The target was a carrier domain-containing protein from Paenibacillus.

Target sequence: MDRNVFYSILKSELAQLGVNDTDLINEQDNLIEHGVDSLALTVLISKIEAITARELPIEQFELSDFYTLKTIYEKVVLPQLNAQI

Starting nanobody, numbered sequentially along the chain: EVQLVESGGGLVQAGGSLRLSCVASGIISLSNYGAWYRQPPGNERDWVATINNGKTYYADSVKGRFTVSRDNAKNTLYLQMNSLEPEDTATYYCWDTYNRIWGQGTLVTVSS

Modelled complex:
Amino acid sequence: MDRNVFYSILKSELAQLGVNDTDLINEQDNLIEHGVDSLALTVLISKIEAITARELPIEQFELSDFYTLKTIYEKVVLPQLNAQI
Amino acid sequence: EVQLVESGGGLVQAGGSLRLSCVASGIISLSNYGAWYRQPPGNERDWVATINNGKTYYADSVKGRFTVSRDNAKNTLYLQMNSLEPEDTATYYCWDTYNRIWGQGTLVTVSS
Repeated sequence: MDRNVFYSILKSELAQLGVNDTDLINEQDNLIEHGVDSLALTVLISKIEAITARELPIEQFELSDFYTLKTIYEKVVLPQLNAQI
Repeated sequence: EVQLVESGGGLVQAGGSLRLSCVASGIISLSNYGAWYRQPPGNERDWVATINNGKTYYADSVKGRFTVSRDNAKNTLYLQMNSLEPEDTATYYCWDTYNRIWGQGTLVTVSS
């Protein structure tokens, strides 16, 4: 799953969770400033796991890895997509 | 317990069409979110298509040839595969995001 597809799906999920103006979010924009702060981190992690069909090793991540679409993809998602079974 | 059962796989000539089905068994109905993956022989499982709240997303390799859809009344996820190519040969799996489970897969073989 390439970067732009992942961004589009995650933005659609965020919009359904009540995040406003998701079409205006650039990959380096701080998601907390766009209203993601009202979401539990566990909900965001659950959505990422559903999109990628991967179980995330939560203890290996910093909170700052979830601040932007870019850090989510590069630090959270891409390592799991490259990991073998 | 919830299980997913894929069906509709088989042998087809290049340029042909198949429709895959994924039916959830048990008490819990599928959500509006579902995905298809495929595992080519000797390769890892690759994402193919996703449907989420009526919106569809496709891998570049299948865009314009494959269509993912859902029949809520039948609790069934579909993958319509047109203009099949030998490179589409794989075991196809459905992924249920709500229950976080895989089906057991259905083999598609596309001959030249």

All structures and binding outcomes here were computed, and none was measured experimentally.

## Variant 1: Proline in CDR3

The mutation T97->P replaced a CDR3 threonine that rested against target A50. Relative to the starting design, it was predicted to benefit binding, and the variant became the reference, the best design so far. Proline kept the same contact. Its ring may have suited the alanine's nonpolar surface or stiffened the loop.

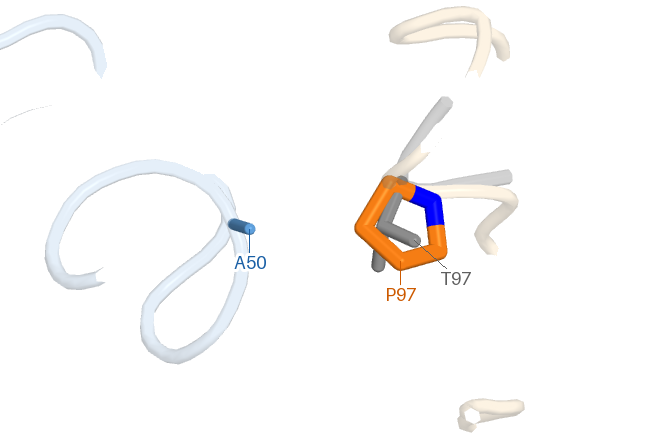
T97->P beside target A50, with the old side chain gray, the new one orange and target residues blue. Here and below, any dashes link polar atoms that lie close in one sampled model; only those that persist from model to model count as bonds in the text.

## Variant 2: All three CDRs

Y33->N/T50->V/R100->T changed three contact residues. Y33 in CDR1 had lain against target I51 and hydrogen-bonded to its backbone, T50 in CDR2 had touched target I9, and R100 in CDR3 had hydrogen-bonded to target S46 and formed a salt bridge with E49.

With these mutations, the modelled hold loosened greatly, and the reference stayed. No reliable pose emerged. Losing the arginine's reach and charge was a plausible cause, but was not tested separately.

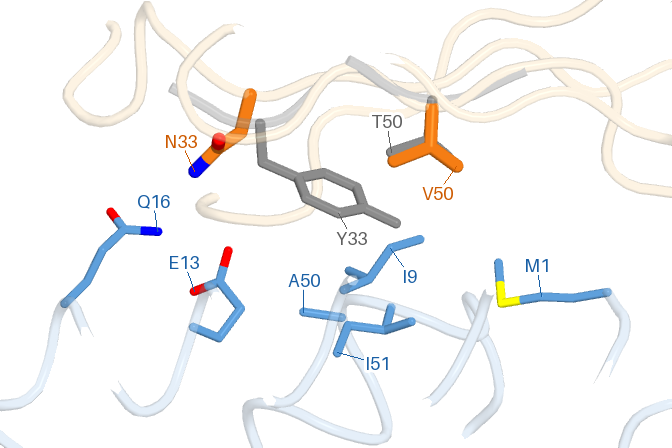
Y33->N and T50->V laid onto the earlier pose, near target I9, E13, A50 and I51.

## Variant 3: Positions 28, 52 and 98

In I28->G/N52->L/Y98->D, only N52 of CDR2 had a steady partner, hydrogen-bonding to target E13. The model suggested higher affinity than before, and all three mutations entered the reference.

L52 settled against target S12, while binder Y33 gave up its bond to the target's I51 backbone and moved against E13. G28 made no steady contact, and D98 brought a like charge near target E13. Leucine's packing may have outweighed that repulsion, although the credit could not be divided.

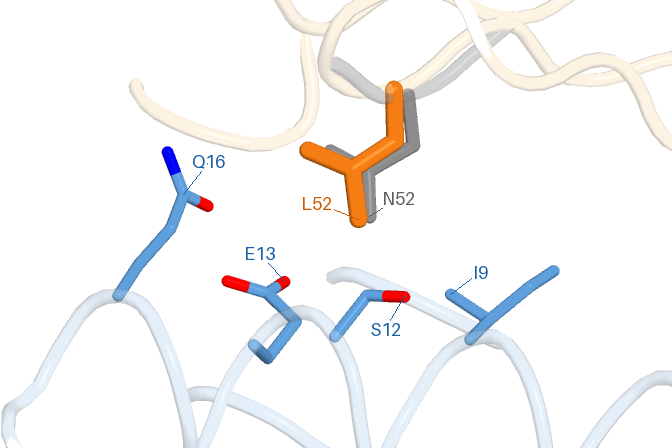
N52->L among target I9, S12, E13 and Q16.

## Variant 4: CDR2 and the base of CDR3

L52->Y/Y57->T/W95->V altered the leucine on target S12, the CDR2 tyrosine covering target V5, S8 and I9, and the CDR3 tryptophan that met target A53 and hydrogen-bonded to the backbone of A50.

The predicted result was a large setback, leaving the reference unchanged. The complex could not be modelled with confidence. Short, branched side chains probably could not cover the surfaces that the aromatic rings at 57 and 95 had occupied.

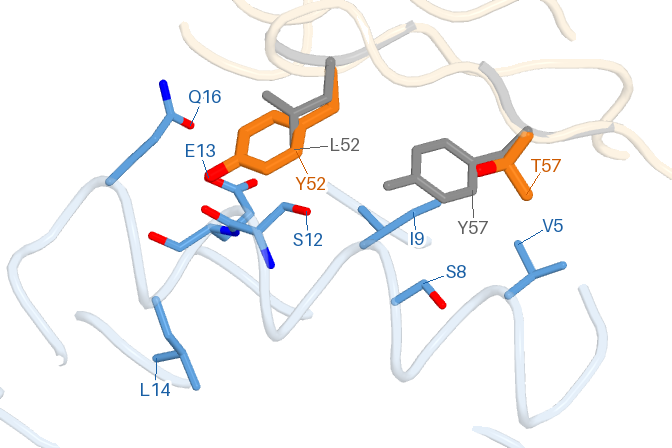
Y57->T and L52->Y laid onto the earlier pose, near target V5, S8, I9 and S12.

## Variant 5: Asparagine at 33

Y33->N, on its own, removed a ring that now leaned on target E13 and hydrogen-bonded to it. It was predicted to be neutral for binding and was not adopted.

N33 had no steady partner, but binder N53 took up a hydrogen bond to target E13 and binder L52 moved against the same glutamate. Framework R45 also reached target I85. These contacts apparently compensated for the tyrosine.

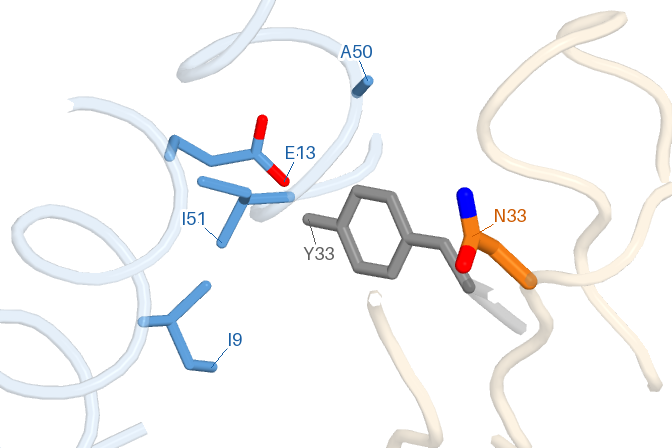
Y33->N near target I9, E13, A50 and I51.

## Variant 6: Isoleucine at 97

P97->I exchanged the proline on target A50 for a branched hydrophobic residue. The computed hold loosened, so proline stayed.

I97 still met target A50, and binder D98 gained a salt bridge with target K47. However, binder Y33 lost its packing on target E13, and binder T50 left target I9. The cost may have come from these indirect changes.

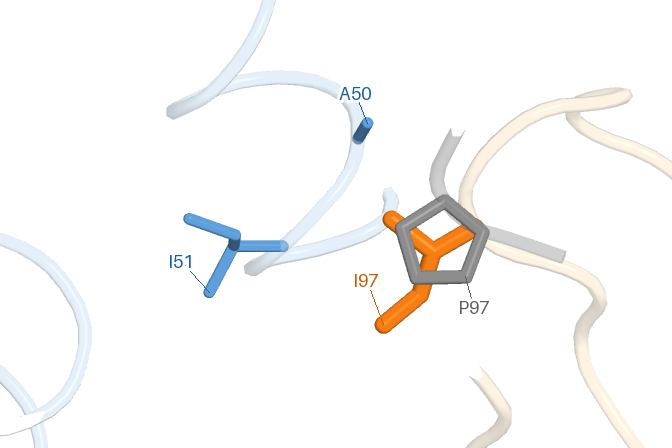
P97->I beside target A50 and I51.

## Variant 7: Longer side chains

L52->M/K55->R/P97->Q replaced the residues touching target S12 and A50, along with a CDR2 lysine that had no steady partner. The model suggested lower affinity, and the reference was retained.

The pose shifted. M52 met target E13, K47, A50 and I51, while Q97 hydrogen-bonded to target E49 and the backbone of S46 and A50. R55 formed a salt bridge with target E13 but approached the positive K47. That repulsion, or lost packing on target I9 and Q84, may have offset the new bonds.

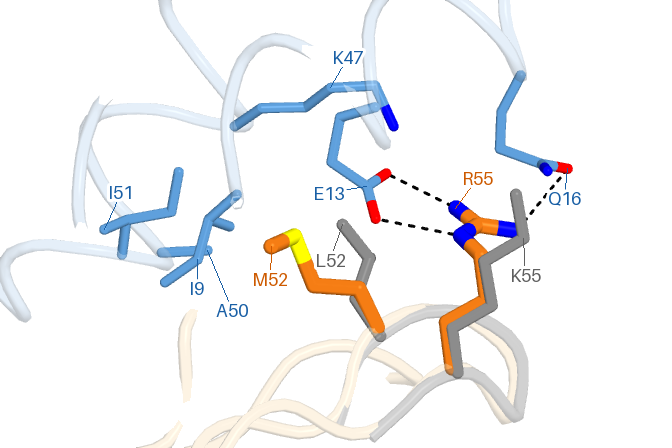
L52->M and K55->R near target E13, Q16, K47 and I51, with the old binder laid onto the new pose.

## Variant 8: Aspartate and valines

N32->D/L52->V/N53->V changed the leucine on target S12 and two asparagines, in CDR1 and CDR2, that only grazed target Q16. This was a predicted setback and was discarded.

None of the new side chains made more than glancing contact, and framework Y37 lost its hydrogen bond to the backbone of target T52. Valine was perhaps too short to pack as leucine had.

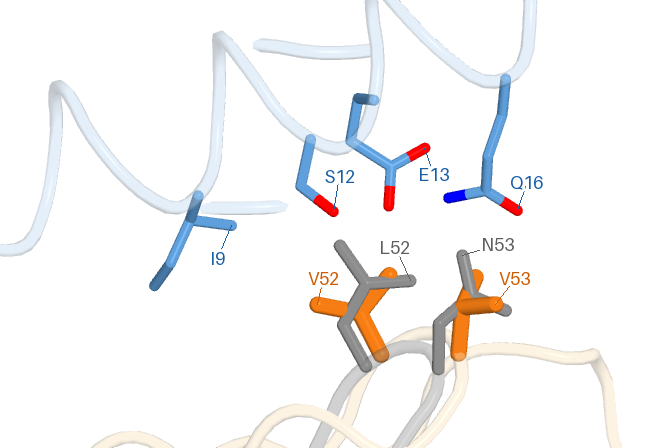
L52->V and N53->V near target I9, S12, E13 and Q16.

## Variant 9: Threonine at 57

Y57->T singled out the tyrosine lying across target V5, S8 and I9. Relative to the reference, it was predicted to be highly detrimental and was rejected.

No dependable pose remained. Threonine retained a hydroxyl but lacked the broad ring, which suggested that coverage of this helix face mattered. The mutation was sufficient to account for a loss like that of variant 4.

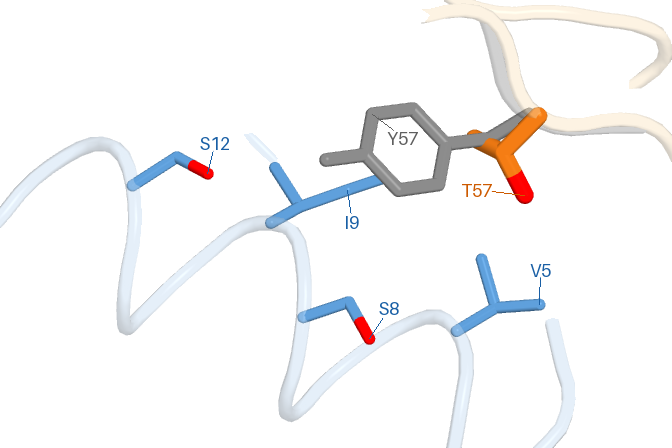
Y57->T laid onto the earlier pose, facing target V5, S8, I9 and S12.

## Variant 10: Arginine at 33, with valines

Y33->R/L52->V/P97->V replaced the residues contacting target E13, S12 and A50, respectively. The modelled grip slackened, and the reference stood.

R33 formed a salt bridge with target E13 but also neared K47, so attraction probably came with repulsion. V97 kept the contact with target A50, whereas V52 again only brushed the target.

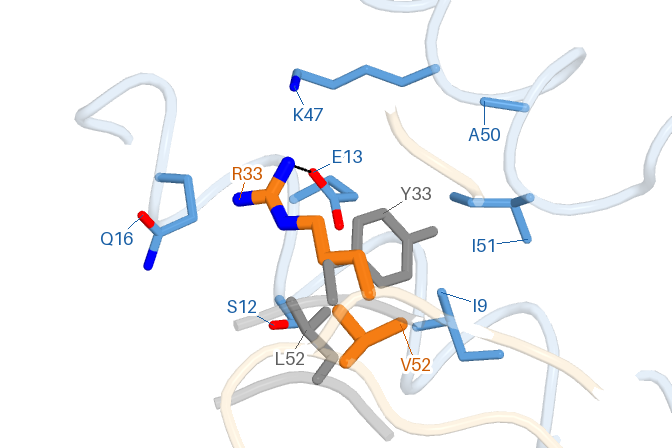
Y33->R and L52->V near target S12, E13 and K47.

## Variant 11: Isoleucine at 57

Y57->I placed a purely aliphatic side chain where tyrosine had covered target V5, S8 and I9. The model suggested far lower affinity, and tyrosine was kept.

The binder again found no convincing pose. Hydrophobicity alone seemed insufficient, and the site probably needed the ring's length and flat shape.

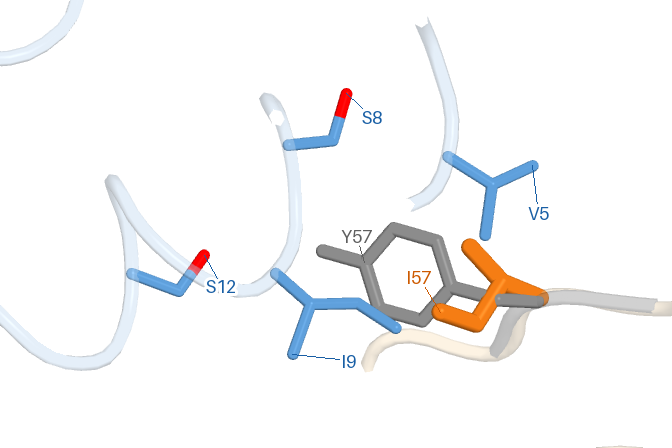
Y57->I laid onto the earlier pose, facing target V5, S8, I9 and S12.

## Variant 12: Glutamine at 58

Y58->Q changed a CDR2 tyrosine that scarcely reached target V5. The prediction was a setback, and the mutation was dropped.

Q58 had no steady target contact, and binder D98 no longer sat near the like charge of target E13. These contacts did not explain the loss.

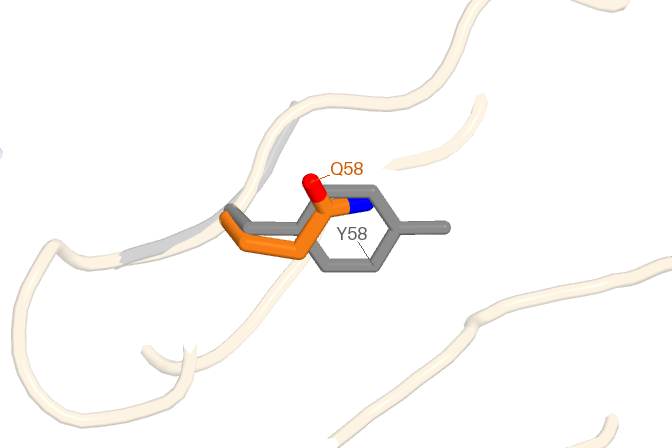
Y58->Q, with no target residue close enough to be drawn.

## Variant 13: CDR1 and CDR3 together

Y33->N/P97->I/N99->K replaced the tyrosine bonded to target E13, the proline on target A50 and a CDR3 asparagine without a steady partner. The combination was predicted to benefit binding and became the reference.

I97 stayed on target A50, while N33 and K99 made no steady contact. Binder L52 now reached target I51, binder N53 hydrogen-bonded to target E13, and binder D98 was no longer close to that glutamate. This rearrangement may have supplied the gain. Since Y33->N alone had been neutral and P97->I unfavorable, the result presumably depended on K99 or on the combination.

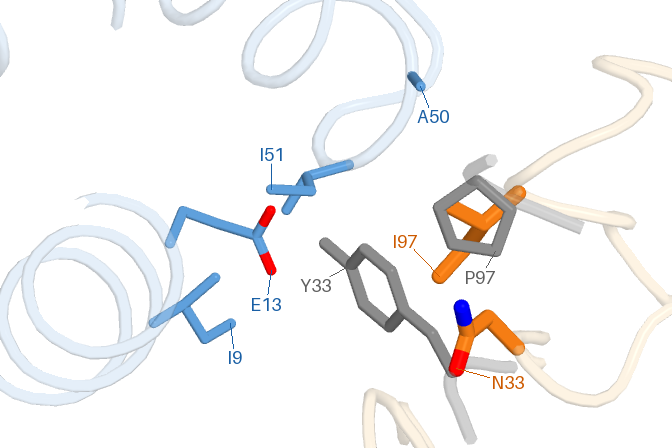
Y33->N and P97->I near target I9, E13, A50 and I51.

## Variant 14: Polar residues along CDR2

N53->D/Y57->S/Y58->D altered the asparagine bonded to target E13, the tyrosine on target V5, S8 and I9, and its neighbor at the edge of V5. The computed hold loosened sharply, and the variant was set aside.

The binder shifted, placing D53 on target I9 and S57 on target M1, with D58 lacking a steady partner. Framework W47 left target V5, and binder R100 lost its salt bridge with target E49. Removing the ring at 57 was the likeliest cause, given the earlier single mutations.

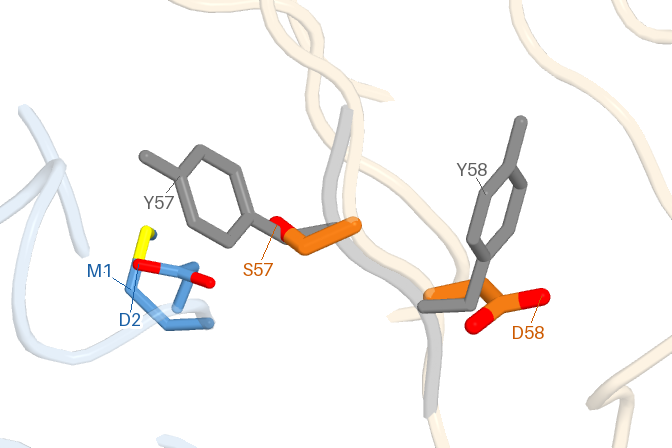
Y57->S and Y58->D near target M1 and D2, with the old binder laid onto the new pose.

## Variant 15: Aspartate at 58

Y58->D isolated the change at the tyrosine skimming target V5. The model left affinity about where it was, so the reference did not change.

D58 made the same marginal contact. This mutation alone was therefore unlikely to explain variant 14, although it remained unclear why glutamine had fared worse in the earlier reference.

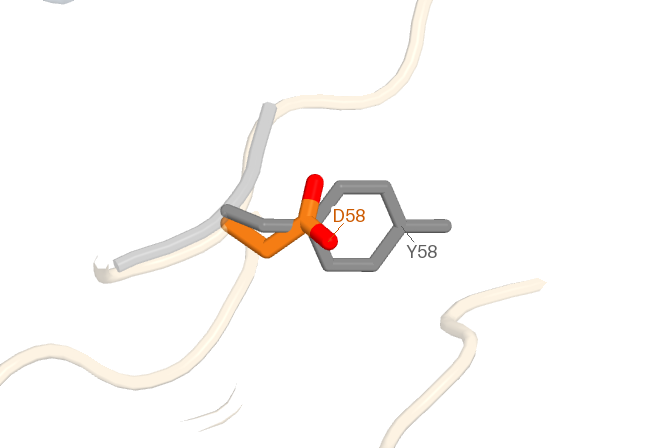
Y58->D, with no target residue near enough to be shown.

## Variant 16: Charges and a ring

N53->D/Y58->R/I97->F changed the residues that hydrogen-bonded to target E13, grazed V5 and rested on A50, respectively. The outcome was a predicted setback, and none was kept.

F97 reached both target A50 and I51, and R58 stayed peripheral. D53 replaced the hydrogen bond with a negative charge beside target E13, a repulsion that plausibly outweighed the added packing.

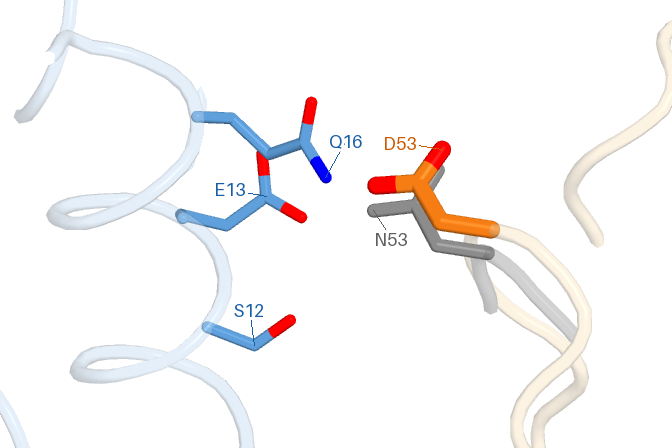
N53->D near target S12, E13 and Q16.

## Variant 17: Contact residues of CDR3

W95->Y/I97->M/R100->Q replaced three residues gathered around target A50. W95 had also touched target A53, and R100 had bonded to target S46 and E49. The set was predicted to be detrimental to binding and was not carried forward.

Y95 still met target A53 but lost the hydrogen bond to the A50 backbone. M97 moved to target I51, which binder L52 left. Shorter and uncharged, Q100 made only faint contacts. The missing polar bonds probably contributed to the loss.

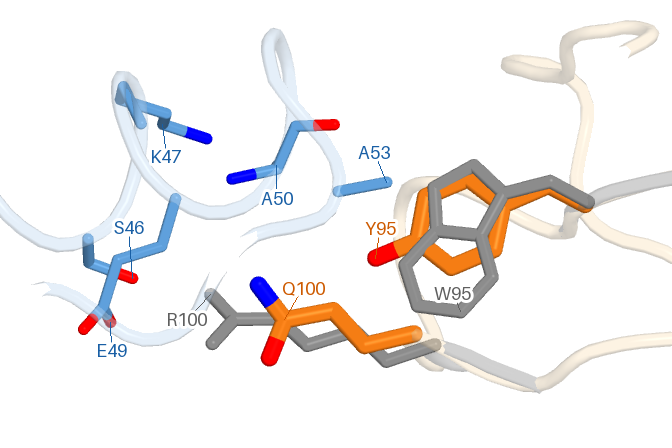
R100->Q and W95->Y near target S46, E49, A50 and A53.

## What the target favored

Variant 13 was the best design overall, carrying I28->G/Y33->N/N52->L/T97->I/Y98->D/N99->K. It was predicted to bind far better than the starting nanobody, with moderate confidence in its interface.

Final sequence: EVQLVESGGGLVQAGGSLRLSCVASGIGSLSNNGAWYRQPPGNERDWVATILNGKTYYADSVKGRFTVSRDNAKNTLYLQMNSLEPEDTATYYCWDIDKRIWGQGTLVTVSS

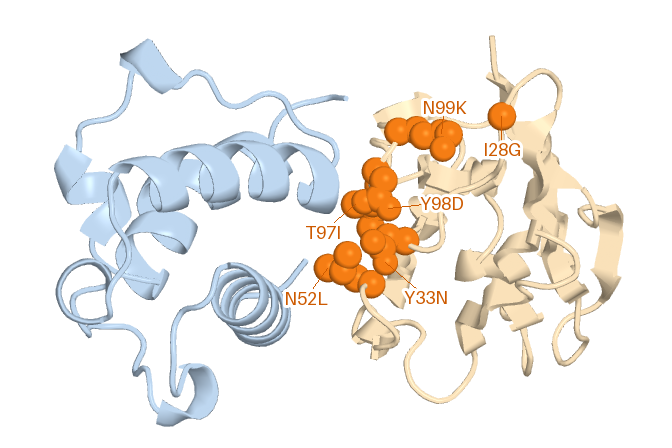
The final complex, with the target pale blue, the binder pale orange and side chains that differ from the start as orange spheres.

The predictions most clearly favored tyrosine at binder position 57, spread across target V5, S8 and I9, with framework W47 nearby on target M1 and V5. Around target A50 and A53, they favored binder W95 with its backbone hydrogen bond, supported by framework Y37 and W102, and a long, positive R100 reaching target S46 and E49. The evidence for W95 and R100 came only from combined mutations.

The preferred designs also placed leucine at binder position 52, finally against target I51, and a neutral hydrogen-bonding residue at 53 facing target E13. Position 97 suited a nonpolar residue on target A50, either proline or isoleucine depending on the other mutations.

The predictions argued against smaller, nonaromatic residues at 57 and, less directly, against valine at 52, aspartate at 53 and arginines caught between target E13 and K47. New salt bridges did not by themselves ensure better predicted binding.